The site on this target, a DUF3870 domain-containing protein from Eubacteriales, poses a mixed chemical problem. Nonpolar side chains lie among acidic ones and exposed backbone groups, so a binder must cover greasy surface without stranding polar atoms away from water. The binder here is a nanobody.

Target sequence: MKYPNNSILVVGQAKPSRDDAIYMTHGEFYISLVVERDSGWILDVECNTILSVTSDFVASMFVGKNLRTDLQVLEAEIRSRYFALTQKPLIACMKDAYHRYIAVTGEN

Starting nanobody: EVQLVESGGGLVQPGRSLTLSCAASGFSISSVLIGWYRQAPGKQRELVAAIVYQNIMQADSVKGRFTISRDNAKNSIYLQMNSLRPEDTALYYCAALFLRRSGSYWGQGTQVTVSS

A model of the two together, with the target as the first chain:
Amino acid sequence: MKYPNNSILVVGQAKPSRDDAIYMTHGEFYISLVVERDSGWILDVECNTILSVTSDFVASMFVGKNLRTDLQVLEAEIRSRYFALTQKPLIACMKDAYHRYIAVTGEN
Amino acid sequence: EVQLVESGGGLVQPGRSLTLSCAASGFSISSVLIGWYRQAPGKQRELVAAIVYQNIMQADSVKGRFTISRDNAKNSIYLQMNSLRPEDTALYYCAALFLRRSGSYWGQGTQVTVSS
């Protein structure tokens, strides 16, 4: 399997609460984003959630959005549609992935 | 078997229009990221425009000039290219990217050349 040559992978991470079931299983919450390097378009997404339907739902919110311009839209969508103990961790993961993307591409 | 067949490329003068077509077979386009990439000589392949779910992605360099559309009944996408410029000269590929790393598929490309 091959993504376009001009895409990069950025991984955001955040710690869930120590009492969270995800912490007991994984320790940290991750989101992997395949992003077109120069434009910021999100081409693919996966989270380390326990259930695949959860990761699929997150992917449906993120794919086709732009990591450079759509953080506020994505945060609003997560807050209105993603009801889990990992809601705040997911938002933190998204912001962490954004910062890694900016660091790699040199953009502000 | 998954296939993507592009058509509609050619030689045109600056300021003119072309429409590219991509017919998909072996899968439904409604469930994938599908769109157009281009590669000019000596440059990396870049996203021109794509559709996934209800989202349209588009390069800044073509905003206002190119329009992507999808016809689910014909399992096809189109790229209407208006106000063509010499810098739009490239090999244009239809591409489908399946979510969750299920694969990416590429057509052989159709050449668009914009020159006097």

Every structure and outcome below comes from computational prediction, with nothing measured at the bench. Residues are numbered sequentially along each chain, without an antibody numbering scheme. Each step alters the reference, the best design so far, and is compared with it.

## Step 1

Q: What does Ser104Val in the binder's CDR3 do?

A: It ranks better and becomes the reference. Serine hydrogen-bonds to the backbone of target Lys2. Valine bonds there through its own backbone and also rests against target Tyr3 and Pro4, whose rings probably suit a small nonpolar side chain.

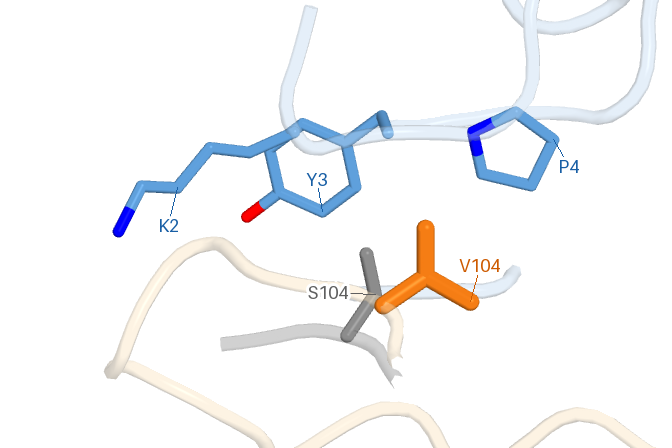
Ser104Val, with the old side chain gray, the new one orange, and target Lys2, Tyr3 and Pro4 blue. These views use one predicted model apiece and draw its polar contacts as dashes; the description keeps to bonds found in a majority of the models.

## Step 2

Q: How do Ser31Asp, Val52Thr and Val104Ser fare together?

A: They rank far worse, with no reliable pose, and are dropped. Ser31 has no lasting contact, while Val52 meets target Val63. Since Ser104 merely restores the starting residue, the lost pose probably involves the added charge at 31 or hydroxyl at 52.

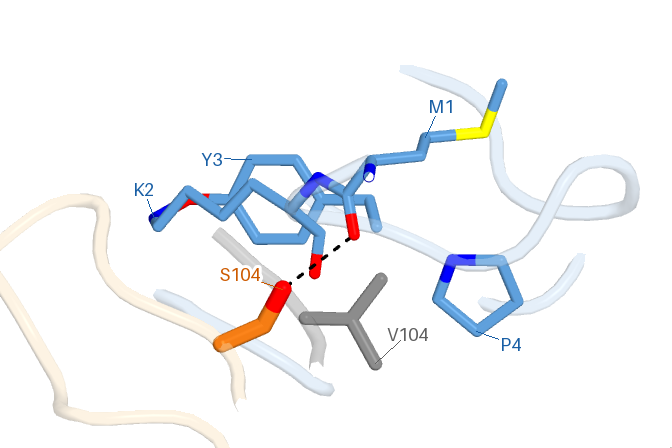
Val104Ser beside target Met1, Lys2, Tyr3 and Pro4.

## Step 3

Q: What follows from Val52Thr, Tyr53Asn and Met57Val in CDR2?

A: The design ranks far worse and cannot be placed with confidence, so the reference stands. There, Val52 covers target Val63, Tyr53 meets target Ser60, and Met57 lies against target Trp41 and Gly64. Smaller or more polar replacements may erode this patch, though none is tested alone.

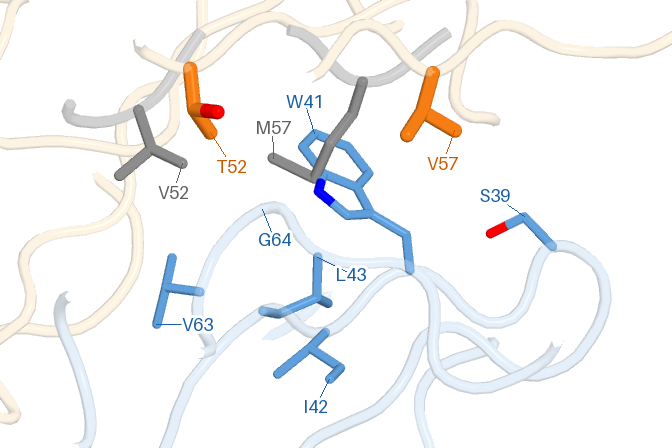
Met57Val and Val52Thr near target Trp41, Val63 and Gly64.

## Step 4

Q: How does Arg101Lys with Val104Ser compare?

A: The pair ranks worse and is set aside. Lys101 grazes target Lys2 and Glu46, where arginine has no stable contact. Ser104 hydrogen-bonds to the backbone of target Met1 and Lys2 but gives up valine's packing, a plausible cost. Binder Leu97 also leaves target Leu43.

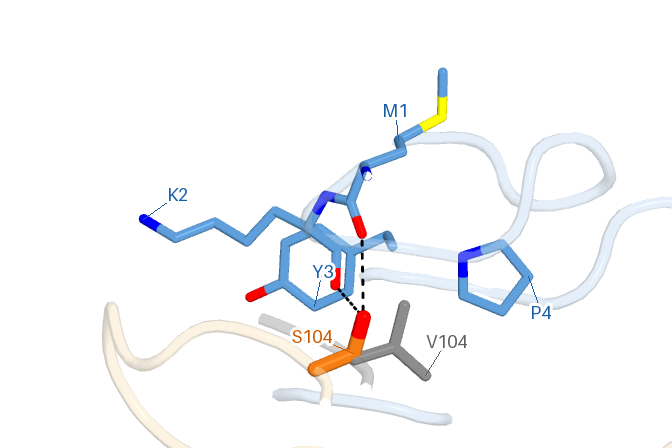
Val104Ser with target residues Met1 through Pro4.

## Step 5

Q: What comes of Gln58Leu in CDR2 and Leu97Ile in CDR3?

A: The result ranks better, and both changes carry forward. Position 58 only brushes target Trp41, before and after. Ile97 keeps leucine's contact with target Leu43 but loses the one with Tyr3. These contacts do not explain the gain.

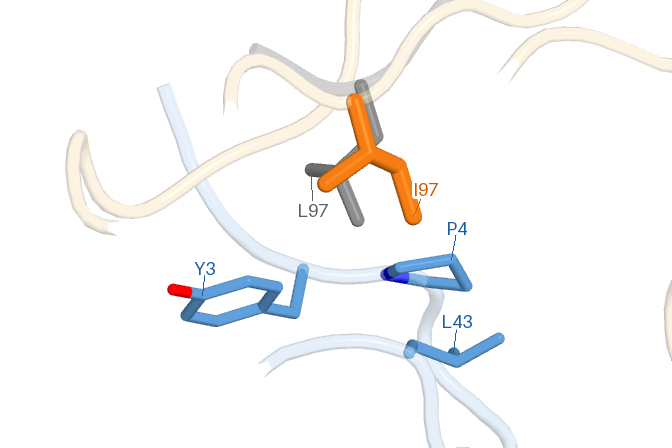
Leu97Ile among target Tyr3, Pro4 and Leu43.

## Step 6

Q: What is the effect of Leu99Tyr in CDR3?

A: It ranks far worse and is not kept. Leucine lies against target Val63, whereas tyrosine reaches the helix, hydrogen-bonding to target Asp56 and the Ser55 backbone and touching Ala59. Backbone hydrogen bonds from binder Arg100 to target Asp44 and binder Val104 to target Lys2 disappear, suggesting that the new contacts displace the loop.

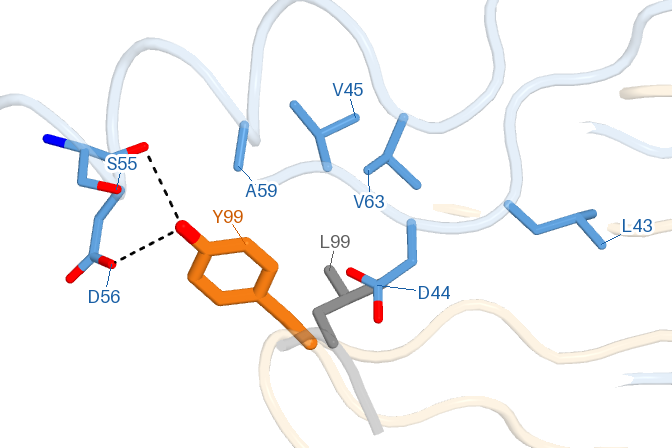
Leu99Tyr with target Ser55, Asp56, Ala59 and Val63.

## Step 7

Q: Where do Ile97Tyr, Gly103Ile and Tyr105Ile leave the design?

A: It ranks far worse, lacking a dependable pose, and the reference stays. Ile97 normally sits against target Leu43, Gly103 skims the target's N-terminus, and Tyr105 meets target Met1. Extra bulk at 97 or 103 may crowd the interface.

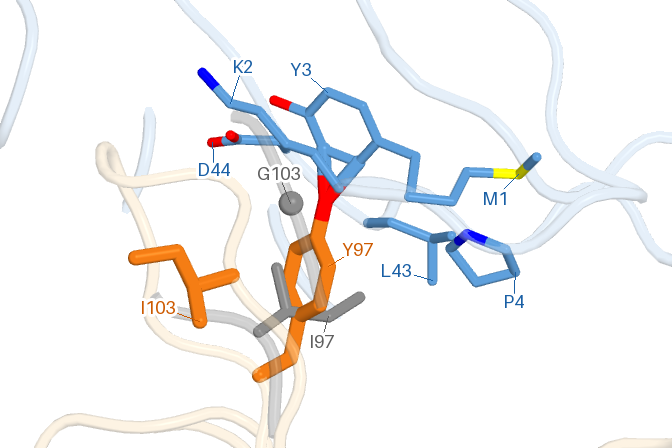
Ile97Tyr and Gly103Ile near target Tyr3, Pro4 and Leu43.

## Step 8

Q: What about Ile97Glu with Leu99Phe?

A: This pair ranks far worse and is discarded, yielding no trustworthy complex. The original side chains contact target Leu43 and Val63, respectively. A carboxylate facing leucine, close to target Asp44, is probably costly, but the larger ring at 99 may contribute.

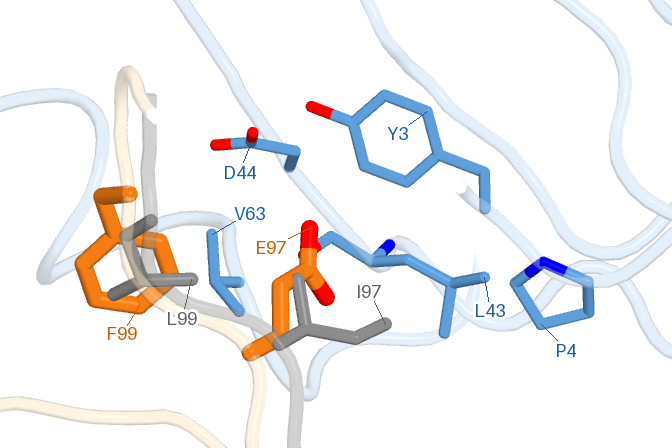
Ile97Glu and Leu99Phe beside target Leu43, Asp44 and Val63.

## Step 9

Q: How do Asn55Ile, Arg100Lys and Tyr105Trp rank?

A: Worse, so none is kept. Ile55 still touches target Gly64 but lacks the amide that bonds to the Val63 backbone. Lys100 retains the salt bridge to target Asp56 and adds a hydrogen bond to Ser55, while losing Val45. Trp105 gives up target Met1. Any of these losses could matter.

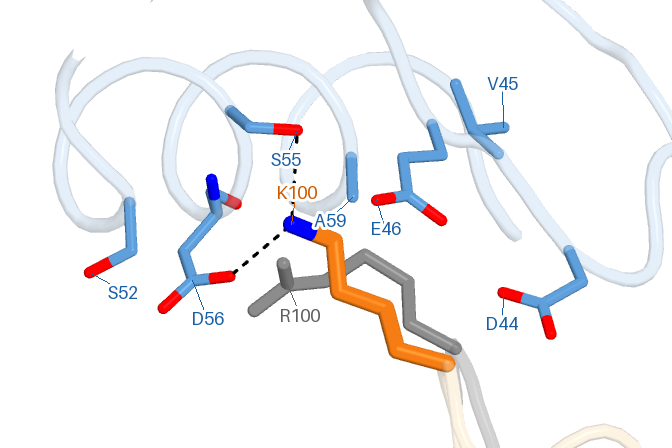
Arg100Lys with target Asp44, Val45, Glu46, Ser55 and Asp56.

## Step 10

Q: What happens with Ser28Pro, Tyr53Leu and Ser102Gly, one in each CDR?

A: The combination ranks better and is the new reference. Position 28 stays clear of the target, and Leu53 meets target Ser60 as tyrosine does. Gly102 trades serine's packing and backbone hydrogen bond with target Tyr3 for glancing contacts. Proline and glycine may favor useful loop shapes, but the contacts offer no clear explanation.

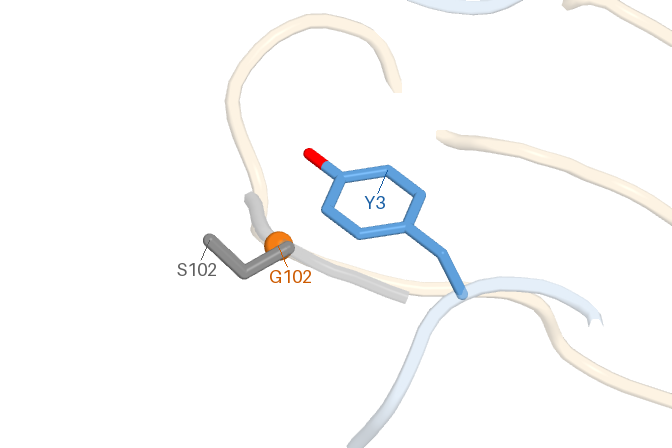
Ser102Gly next to target Tyr3.

## Step 11

Q: What do Val52Ala, Phe98Arg and Arg100Gly do?

A: They rank far worse and are dropped. Ala52 still reaches target Val63, and position 98 remains marginal. Gly100 keeps the backbone hydrogen bond to target Asp44 but loses arginine's Asp56 salt bridge and surrounding packing, a likely cause. Binder Ile97 also slips off target Leu43, and binder Val104 off target Lys2 and Pro4.

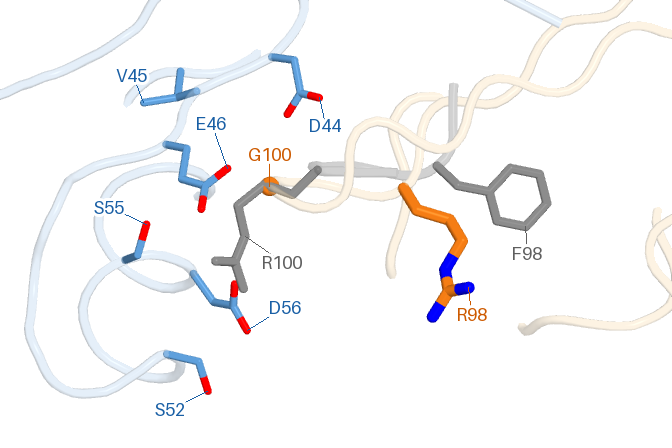
Arg100Gly and Phe98Arg near target Asp44, Glu46 and Asp56.

## Step 12

Q: How does Val104Ser fare on its own?

A: It ranks far worse, so valine stays. Serine preserves the backbone hydrogen bond with target Lys2 but loses the packing against Tyr3 and Pro4. Nearby contacts shift too, with binder Tyr105 leaving target Met1. This isolated change suggests that valine's nonpolar surface matters beyond the backbone bond.

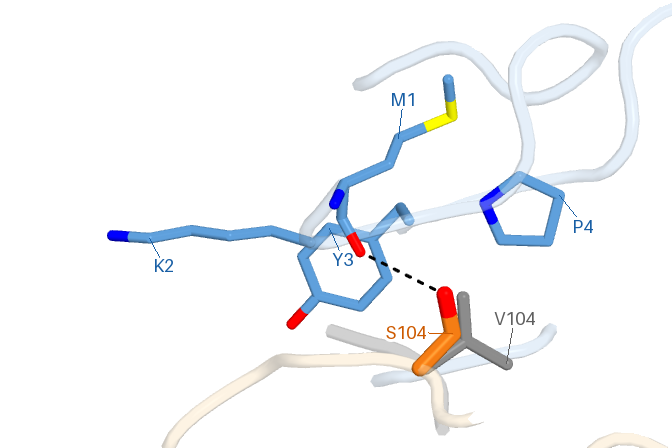
Val104Ser alongside target Lys2, Tyr3 and Pro4.

## Step 13

Q: What results from Leu33Tyr in CDR1 with Ile97His?

A: The design ranks far worse, with no credible placement, and the reference holds. Both original residues press against target Leu43. Rigid rings bearing polar groups probably fit around that leucine less well than aliphatic chains do.

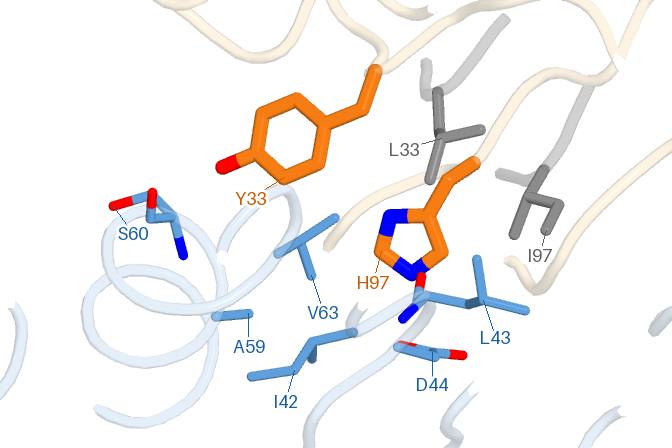
Leu33Tyr and Ile97His around target Leu43, Asp44 and Val63.

## Step 14

Q: How do Leu33Phe, Leu53Arg and Val104Ile compare?

A: Together they rank far worse, leave the pose uncertain, and are set aside. The changes add bulk opposite target Leu43, charge opposite Ser60, and an extra carbon opposite Tyr3 and Pro4. Crowding is plausible, but no single change can be blamed.

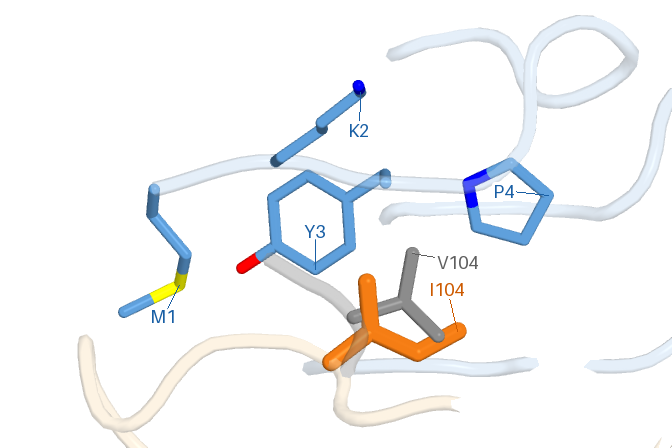
Val104Ile by target Met1, Lys2, Tyr3 and Pro4.

## Step 15

Q: What is the outcome of Ile29Val, Leu99Tyr and Arg101Gln?

A: This set ranks better and becomes the reference. Tyr99 keeps leucine's contact with target Val63 and adds Asp44, while Val29 and Gln101 make no lasting contact. Binder Ile97 gains target Pro4, and binder Arg100 shifts its packing from target Val45 and Glu46 to Ala59. Leu99Tyr alone ranks far worse in step 6, so the accompanying or intervening changes probably let the ring settle differently.

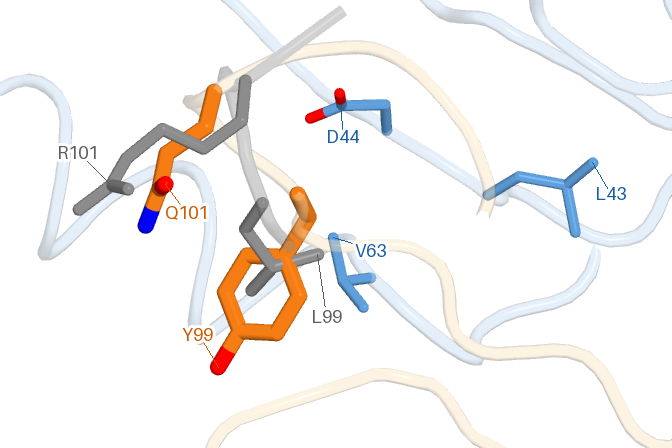
Leu99Tyr and Arg101Gln with target Leu43, Asp44 and Val63.

## Step 16

Q: What do Leu58Ile and Val104His bring?

A: A far worse rank, and neither is kept. Position 58 still only grazes target Trp41. His104 retains target Tyr3 and Pro4 and adds packing and a hydrogen bond at Lys2, yet binder Ile97 loses target Pro4. The larger, polar ring may disturb its neighbors despite its own contacts.

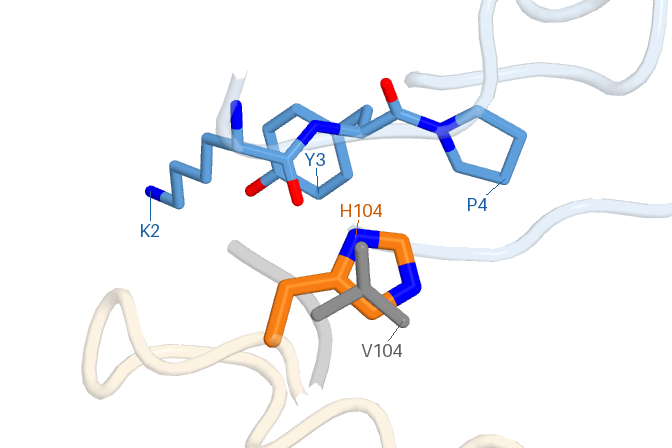
Val104His against target Lys2, Tyr3 and Pro4.

## Step 17

Q: How does Val104Glu rank?

A: Far worse, leaving the reference unchanged. Glutamate lies along target Met1, Lys2 and Tyr3 but misses Pro4, which valine covers. A charged, flexible chain seems poorly suited here, even though binder Arg100 gains a hydrogen bond to target Ser55.

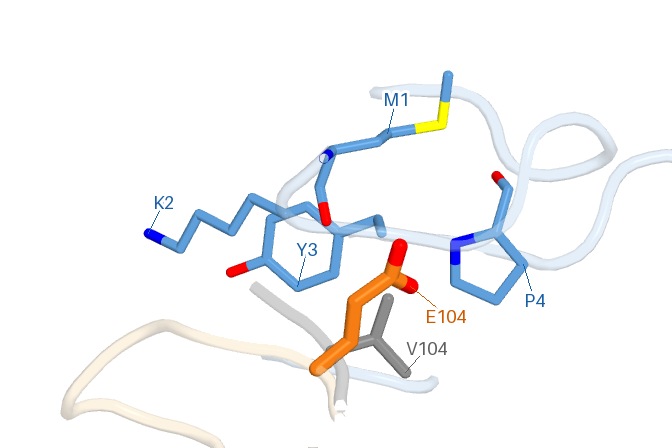
Val104Glu near target residues Met1 through Pro4.

## Step 18

Q: What follows from Leu58Val, Tyr99Phe and Gly102Val?

A: The variant ranks far worse and is discarded. Position 58 stays peripheral. Phe99 holds target Val63 but loses Asp44, Val102 loses glycine's light contacts, and binder Arg100 leaves target Ser55 and Ala59. The missing hydroxyl or a stiffer loop could be responsible.

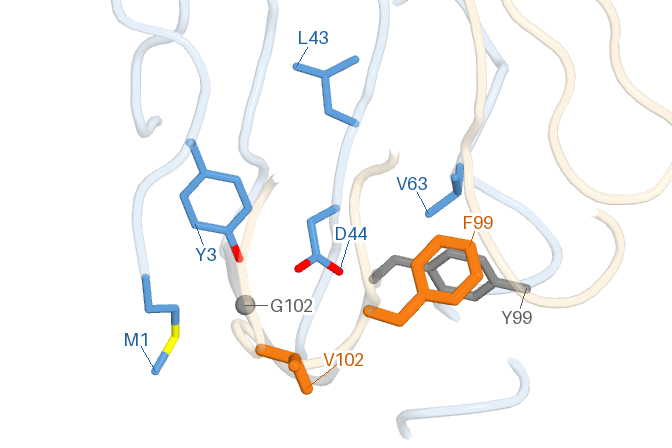
Tyr99Phe and Gly102Val with target Tyr3, Asp44 and Val63.

## Step 19

Q: How do Leu33Val, Asn55Val and Leu58Pro fare?

A: They rank far worse, give no convincing pose, and are dropped. Val33 shortens the side chain that meets target Leu43, and Val55 cannot replace asparagine's hydrogen bond to the target Val63 backbone. Proline may also distort the binder's backbone at 58.

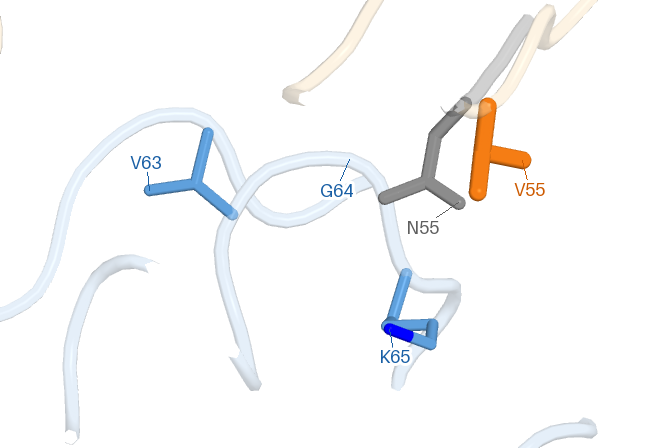
Asn55Val, laid onto the earlier design's pose, near target Val63, Gly64 and Lys65.

## What the predictions favor

The best design is the one from step 15, which ranks far better than the start and has a confidently predicted interface. It carries Ser28Pro, Ile29Val, Tyr53Leu, Gln58Leu, Leu97Ile, Leu99Tyr, Arg101Gln, Ser102Gly and Ser104Val.

Final sequence: EVQLVESGGGLVQPGRSLTLSCAASGFPVSSVLIGWYRQAPGKQRELVAAIVLQNIMLADSVKGRFTISRDNAKNSIYLQMNSLRPEDTALYYCAAIFYRQGGVYWGQGTQVTVSS

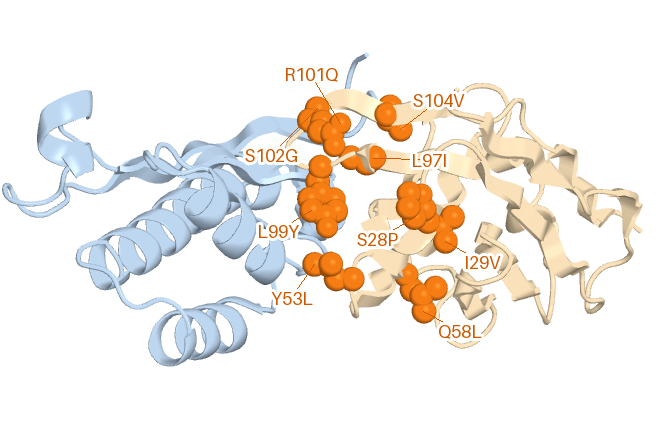
The final complex, with the target pale blue, the binder pale orange, and side chains that differ from the start as orange spheres.

The predictions favor compact nonpolar side chains over the target's hydrophobic patches. The clearest case is binder Val104 against target Tyr3 and Pro4, with the binder's framework Tyr37 and Trp106 also meeting that proline. Binder Leu33 and Ile97 cover target Leu43, while binder Val52 and Met57 cover target Val63 and Trp41, although support for these comes from combined changes.

Polar groups are favored where they have partners: binder Arg100 pairs with target Glu46 and Asp56, and binder Asn55 bonds to the target Val63 backbone. Tyrosine at binder position 99 is favored only in context, in a loop that includes Gln101 and Gly102 and leaves it against target Val63.

The predictions argue against serine or glutamate at binder position 104 and, less directly, against rings at 33, 97 or 104, charge at 97, and removing the side chain at 100. An added hydrogen bond is no assurance of a better rank when existing packing is lost.